Researcher: The target is a JAB domain-containing protein from uncultured Duncaniella sp., with this sequence: MKSYNIPIVKMIYVSDNYDMPQLKCSKDAFKAFRNSYDDGEIGMQEFFKVAYLNRANKLIGIHTVSIGGTASTVVDIKILLSGALTAKAESIMLCHNHPSGNRRPSCMDDNLTKKIVSAAALFEMKVLDHIIITPDPKAYYSYADEGKI

The starting antibody Fv, numbered sequentially along each chain, is: VH: DVQLQESGPSLVKPSQTLSLTCSVTGDTSASDQNSWIRKFPGNRLEYMGYVSLDGSTFYNPSLKSRISITRDTSKNQYYLDLNSVTTEDTATYYCANSSFRYWGQGTLVTVSA VL: DIVLTQSPATLSVTPGNSVSLSCRASQSVRRDLHWYQQKSHESPRLLIKYVTWLLSGIPSRFRGRGRGTRFRLSINSVETEDFGMYFCQQVRKQLLTFGGGTKLEIK

The two are predicted to dock like this:
């Protein structure tokens, strides 16, 4: 007689707020991402976040994909995409912060962004923007506005 | 802050090769793939193709027997060669980066005997 | 090839009024459609990516909508600087194609 447990996988999205804002430009994205940080986090360490959007460009949610040190963070693209697919995202936006205050992307940031764009394209998902946030509450860098996406 | 600028002859004779250069200055990281687009008299725009950082290309099938797009990464320059031109190839030629955020000013090339 | 048909070919408007420009695709491009403005003696200027995403520096009076085969560009309260040519572009297929354009001119 054999007995074994077969693993069951469930995908669950939990929210009590179904009337989320529609995002139309990099400034809207910046505001949404900035509001997702706790006080003081932006200056302390790098966070990599993904915003998931539905077909109407309404924010489904923001997912913190990784938390790194003060200079860089490692992003697992599998985790990022699994979140996007679970949320049924039609498009995504990326965000990370530079505790140093330097808004400019690094070569590593650029390479990661290209990888994510390519991977998302396989699922017919668009990466609308990548925002870099600094401790300065008014300043950001937008890949889309700078023509890099 | 990226700037693209087309250069080359403004007049080419039929059956010759039209050769243009796109020079990229400023933040060249925004132009790792470069496209060529042309605008005919009468305002019709036609996508011609691209070359990417690794040298891979795509060409509009209507042009593929005549077109070559190449790059020189050390000079941040991209080149368009269009062989065996006719008067039908008279157009304003533009280069653009991969996101189409940045375009050159355009150069009018007239094909005339 | 994906053919993009823009209408009307010419649209005359008095500044202050609102307009809507049409772009129709021969097959679905989902949301892979961009809008450009081109003024005389200038290169094309990217206004909107992916139907609705406004580029920095583009006034909020510009608005895109649509999906699939039918798309519109709206300009609320047209200003004198808005006159010129408008093109749609599909980026669904590797062979990118443009619409024939709509000329927006002063009435």

Modeller: All structures and binding effects here are computed predictions, not experimental measurements.

Researcher: Would aspartate in place of light-chain Leu54 be a step backward?

Modeller: No, the prediction is more like standing still, so the starting design stays. Both residues form a backbone-to-backbone hydrogen bond with target Lys24, which probably explains the tolerance.

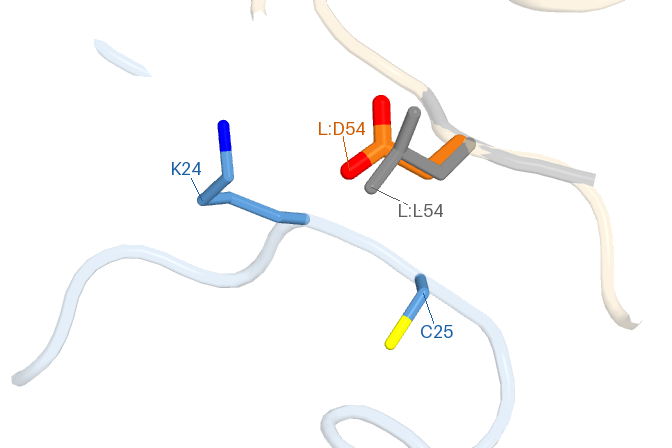
Aspartate (orange) in place of light-chain Leu54 (gray), with target Lys24 and Cys25 (blue). Dashes in these pictures mark polar contacts in a single prediction; the text counts only contacts that most of the models share.

Researcher: Classify leucine in place of light-chain Thr52: enhancing, neutral or detrimental?

Modeller: Enhancing, as modelled, and it becomes the running best. Threonine hydrogen-bonds to target Asn57, whereas leucine rests against both Ala56 and Asn57. Light-chain Arg31 also gains a hydrogen bond to target Ser91. Covering this target loop with a larger nonpolar side chain seems worth more than the original bond.

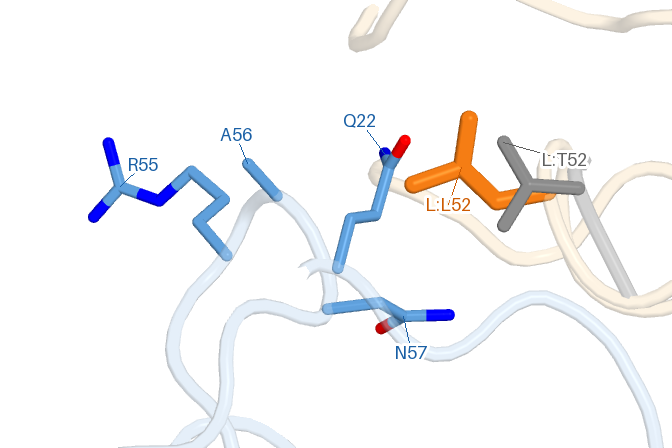
Leucine in place of light-chain Thr52, with target Ala56 and Asn57.

Researcher: Summarise the binding consequence of alanine in place of light-chain Ser56.

Modeller: Essentially unaltered predicted binding, so serine stays. Alanine keeps the backbone hydrogen bond and packing with target Asp145, suggesting the hydroxyl is dispensable.

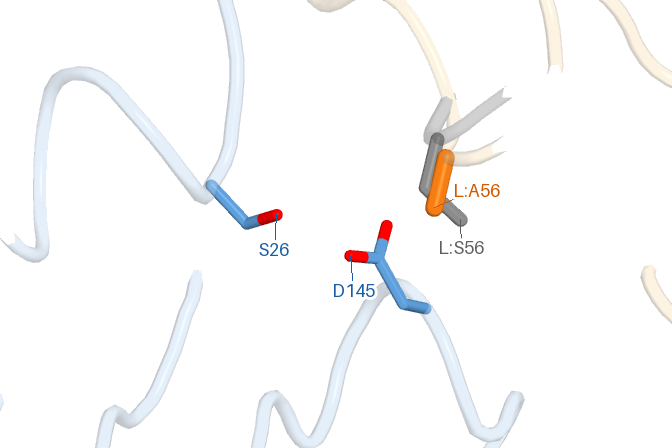
Alanine in place of light-chain Ser56, with target Ser26 and Asp145.

Researcher: Tell me whether glutamate in place of heavy-chain Ser29 gains or loses affinity.

Modeller: It loses predicted affinity and is dropped. Serine hydrogen-bonds to target Lys148, while glutamate only grazes it. Opposite charges might attract, but the longer side chain apparently fits poorly here.

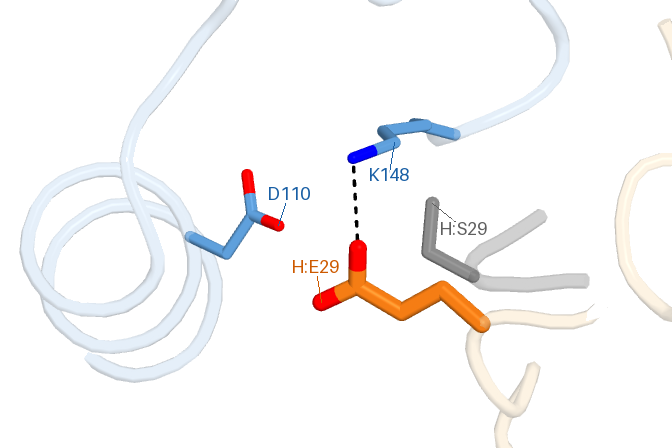
Glutamate in place of heavy-chain Ser29, with target Asp110 and Lys148.

Researcher: Would histidine in place of light-chain Arg92 set the binder back?

Modeller: No, it is predicted to stay level with the running best, which keeps arginine. The salt bridge to target Glu124 disappears, and histidine finds no lasting partner. Light-chain Arg30 also pairs with that glutamate, which may cushion the loss.

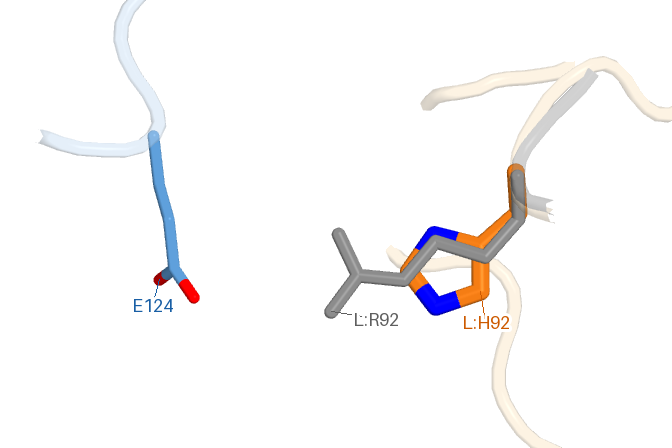
Histidine in place of light-chain Arg92, with target Glu124.

Researcher: Is lysine in place of light-chain Arg31 enhancing, neutral or detrimental?

Modeller: Neutral in the prediction, and not carried forward. Lysine preserves hydrogen bonds to target Ser91 and the Glu90 backbone, but trades arginine's salt bridge and packing with Glu90 for contact with target Lys126. Light-chain Arg67 picks up a salt bridge to target Glu90, possibly compensating.

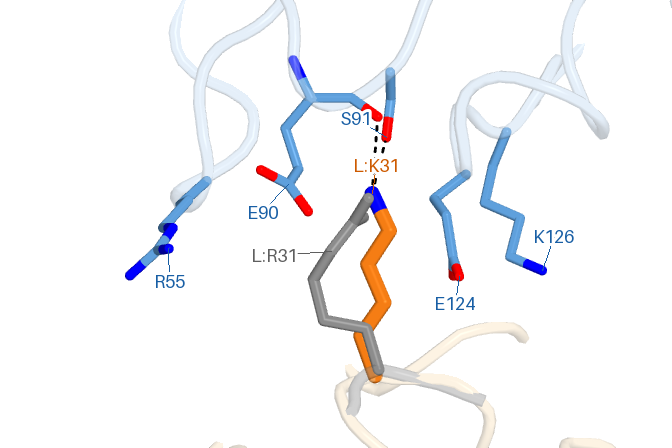
Lysine in place of light-chain Arg31, with target Glu90, Ser91 and Lys126.

Researcher: Sum up what asparagine in place of light-chain Trp53 does to binding.

Modeller: Greatly reduced predicted binding, so the edit is discarded. Tryptophan lies across target Leu23, Lys24, Cys25, Met93 and Leu128. Small, polar asparagine merely brushes this largely nonpolar patch, probably leaving it poorly covered.

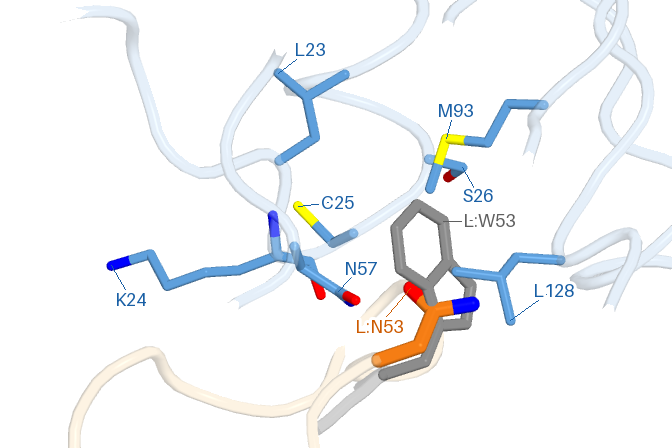
Asparagine in place of light-chain Trp53, with target Leu23, Lys24, Cys25, Met93 and Leu128.

Researcher: Does asparagine in place of light-chain Ser56 gain or lose affinity?

Modeller: Neither; computed affinity is about the same, and serine remains. Like alanine, asparagine retains the packing and backbone hydrogen bond with target Asp145, adding nothing new.

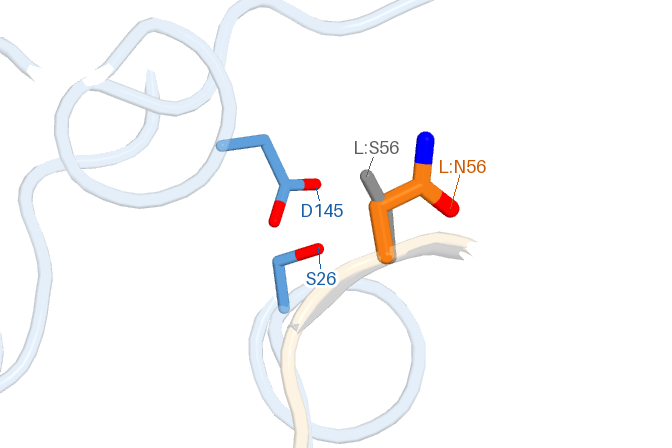
Asparagine in place of light-chain Ser56, with target Ser26 and Asp145.

Researcher: Would threonine in place of light-chain Trp53 be a step backward?

Modeller: Yes, predicted binding worsens sharply, and the running best stands. This step yields no reliable bound arrangement, so the new contacts are unknown. Threonine is presumably too small to replace the ring's packing around target Met93 and Leu128.

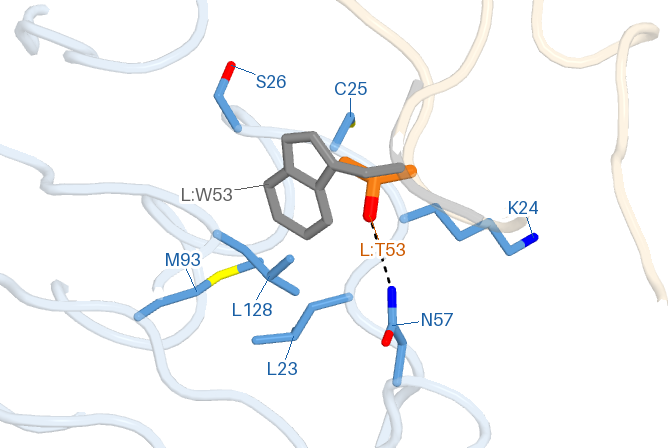
Threonine in place of light-chain Trp53, with target Cys25, Met93 and Leu128.

Researcher: Classify the effect on affinity of tyrosine in place of heavy-chain Arg101.

Modeller: Detrimental, by prediction, so arginine stays. Both residues hydrogen-bond to the backbone of target Asp145 and touch Gly147, and tyrosine adds packing against Asp145. The contacts don't explain the loss, though arginine's positive charge may suit this acidic stretch.

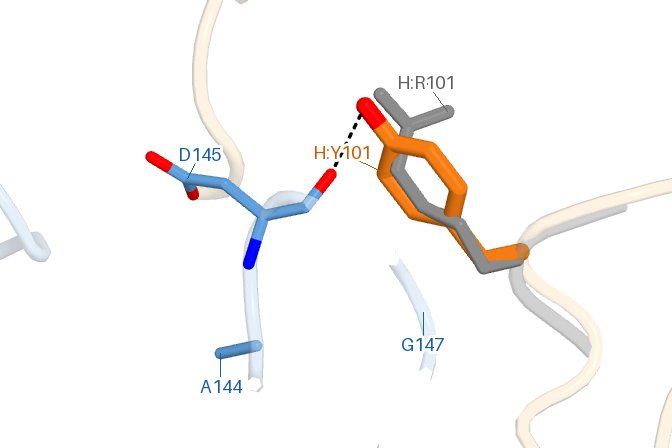
Tyrosine in place of heavy-chain Arg101, with target Asp145 and Gly147.

Researcher: Summarise the consequence of proline in place of light-chain Asp32.

Modeller: Much weaker modelled binding, and the edit is dropped. Aspartate forms a salt bridge with target Lys126. Proline removes the charge and may distort the binder's loop, but the resulting complex is too uncertain to tell which matters.

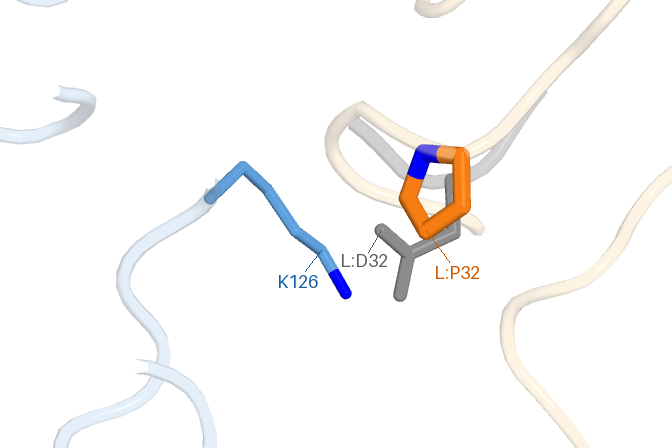
Proline in place of light-chain Asp32, with target Lys126.

Researcher: Tell me whether phenylalanine in place of light-chain Leu54 gains or loses affinity.

Modeller: It gains predicted affinity and joins light-chain Leu52 in the running best. The backbone bond to target Lys24 persists, and the ring now lies against that lysine, whose long hydrocarbon stem plausibly suits an aromatic face. Neighbouring light-chain Trp53 also gains contact with target Asp129.

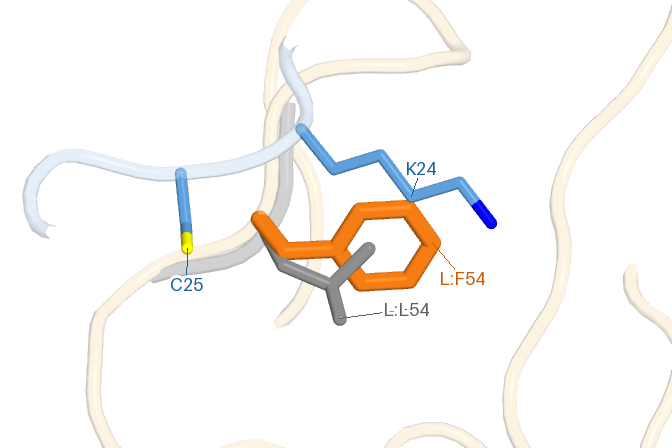
Phenylalanine in place of light-chain Leu54, with target Lys24 and Cys25.

Researcher: Would glycine in place of heavy-chain Arg101 be a setback?

Modeller: Yes, computed binding worsens, so arginine is kept. Glycine loses the hydrogen bond to target Asp145 and the packing against Gly147, while heavy-chain Ser99 shifts its packing from target Gly147 to Ile149. Like tyrosine, glycine removes the positive charge, a possible common cause.

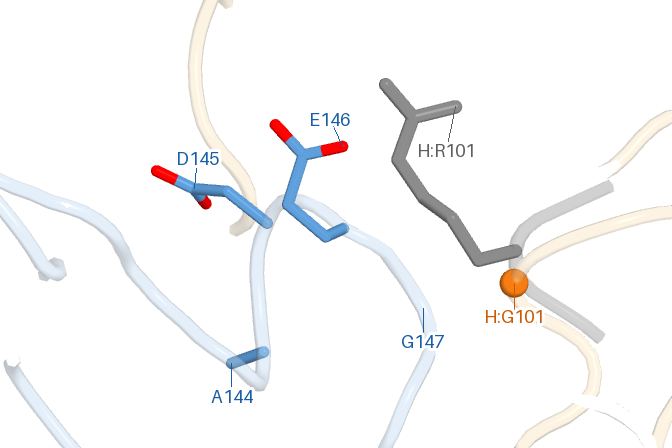
Glycine in place of heavy-chain Arg101, with target Asp145, Glu146 and Gly147.

Researcher: Classify isoleucine in place of heavy-chain Tyr102: enhancing, neutral or detrimental?

Modeller: Neutral, as modelled, leaving the running best unchanged. Tyrosine leans on target Glu146 and hydrogen-bonds to its backbone, whereas isoleucine hardly reaches Glu146 or Gly147. Tyrosine's contacts apparently contribute little.

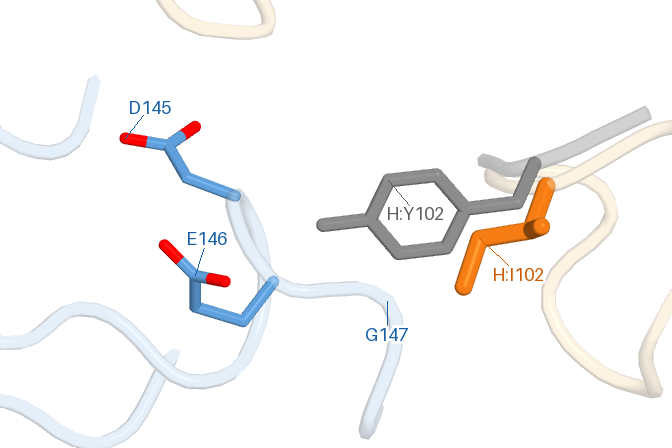
Isoleucine in place of heavy-chain Tyr102, with target Glu146 and Gly147.

Researcher: Summarise the binding consequence of tyrosine in place of light-chain Trp53.

Modeller: Enhanced predicted binding, making this the running best. Tyrosine gives up target Leu23 but still covers Lys24, Cys25, Met93, Leu128 and Asp129. It adds hydrogen bonds to target Asp129 and the Ser26 backbone. Its ring likely supplies the coverage that asparagine and threonine cannot, while its hydroxyl suits the patch's polar edge.

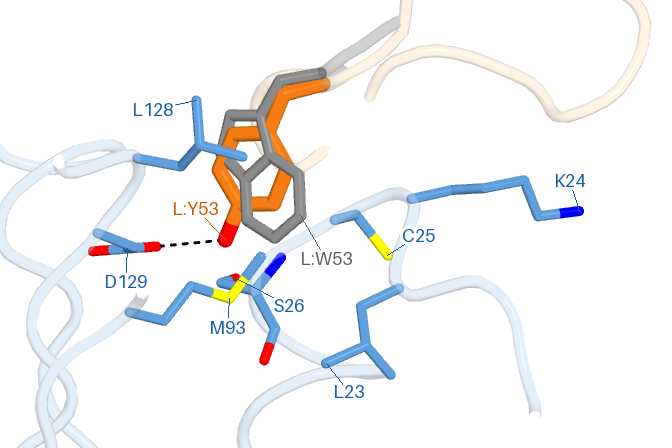
Tyrosine in place of light-chain Trp53, with target Ser26, Met93, Leu128 and Asp129.

Researcher: Does tyrosine in place of heavy-chain Ala30 gain or lose affinity?

Modeller: Neither; expected affinity hardly changes, so alanine stays. Alanine skims target Glu146, Gly147 and Lys148, while tyrosine settles against them and hydrogen-bonds to the Glu146 backbone. Why the extra contacts bring no benefit is unclear.

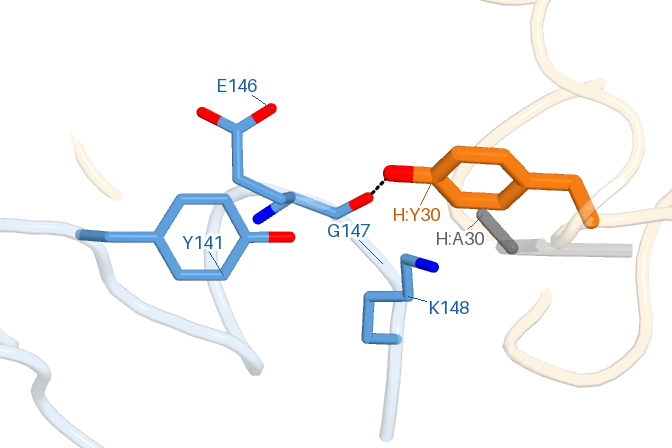
Tyrosine in place of heavy-chain Ala30, with target Glu146, Gly147 and Lys148.

Researcher: Which design is best overall?

Modeller: The one with leucine in place of Thr52, tyrosine in place of Trp53 and phenylalanine in place of Leu54, all in the second light-chain binding loop. It is predicted to bind far better than the start, with a confidently modelled interface: VH: DVQLQESGPSLVKPSQTLSLTCSVTGDTSASDQNSWIRKFPGNRLEYMGYVSLDGSTFYNPSLKSRISITRDTSKNQYYLDLNSVTTEDTATYYCANSSFRYWGQGTLVTVSA VL: DIVLTQSPATLSVTPGNSVSLSCRASQSVRRDLHWYQQKSHESPRLLIKYVLYFLSGIPSRFRGRGRGTRFRLSINSVETEDFGMYFCQQVRKQLLTFGGGTKLEIK

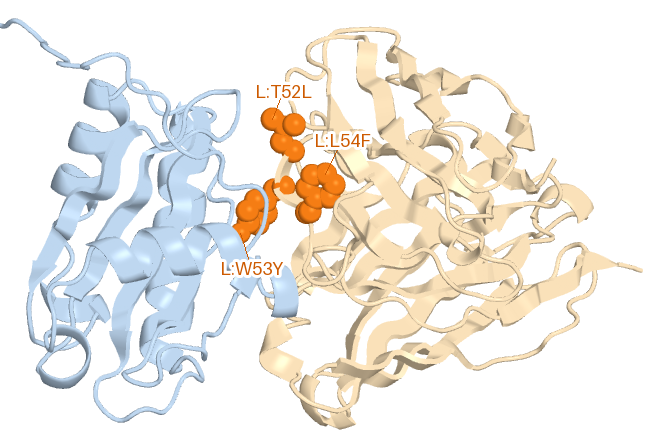
The final complex, with the target pale blue, the binder pale orange and the changed side chains as orange spheres.

Researcher: What does this target want from a binder?

Modeller: The predictions favor an aromatic residue at light-chain position 53, preferably tyrosine, covering target Met93 and Leu128 while bonding to Ser26 and Asp129. They favor nonpolar neighbours too: light-chain Leu52 against target Ala56 and Asn57, and light-chain Phe54 against target Lys24.

They also favor keeping acidic light-chain Asp32 opposite target Lys126, basic heavy-chain Arg101 beside target Asp145, and small, polar heavy-chain Ser29 at target Lys148. Light-chain positions 31, 56 and 92 and heavy-chain positions 30 and 102 tolerate the replacements tried, without gain.

Above all, the predictions argue against small polar residues at light-chain 53 and proline at light-chain 32, followed by glutamate at heavy-chain 29 and tyrosine or glycine at heavy-chain 101.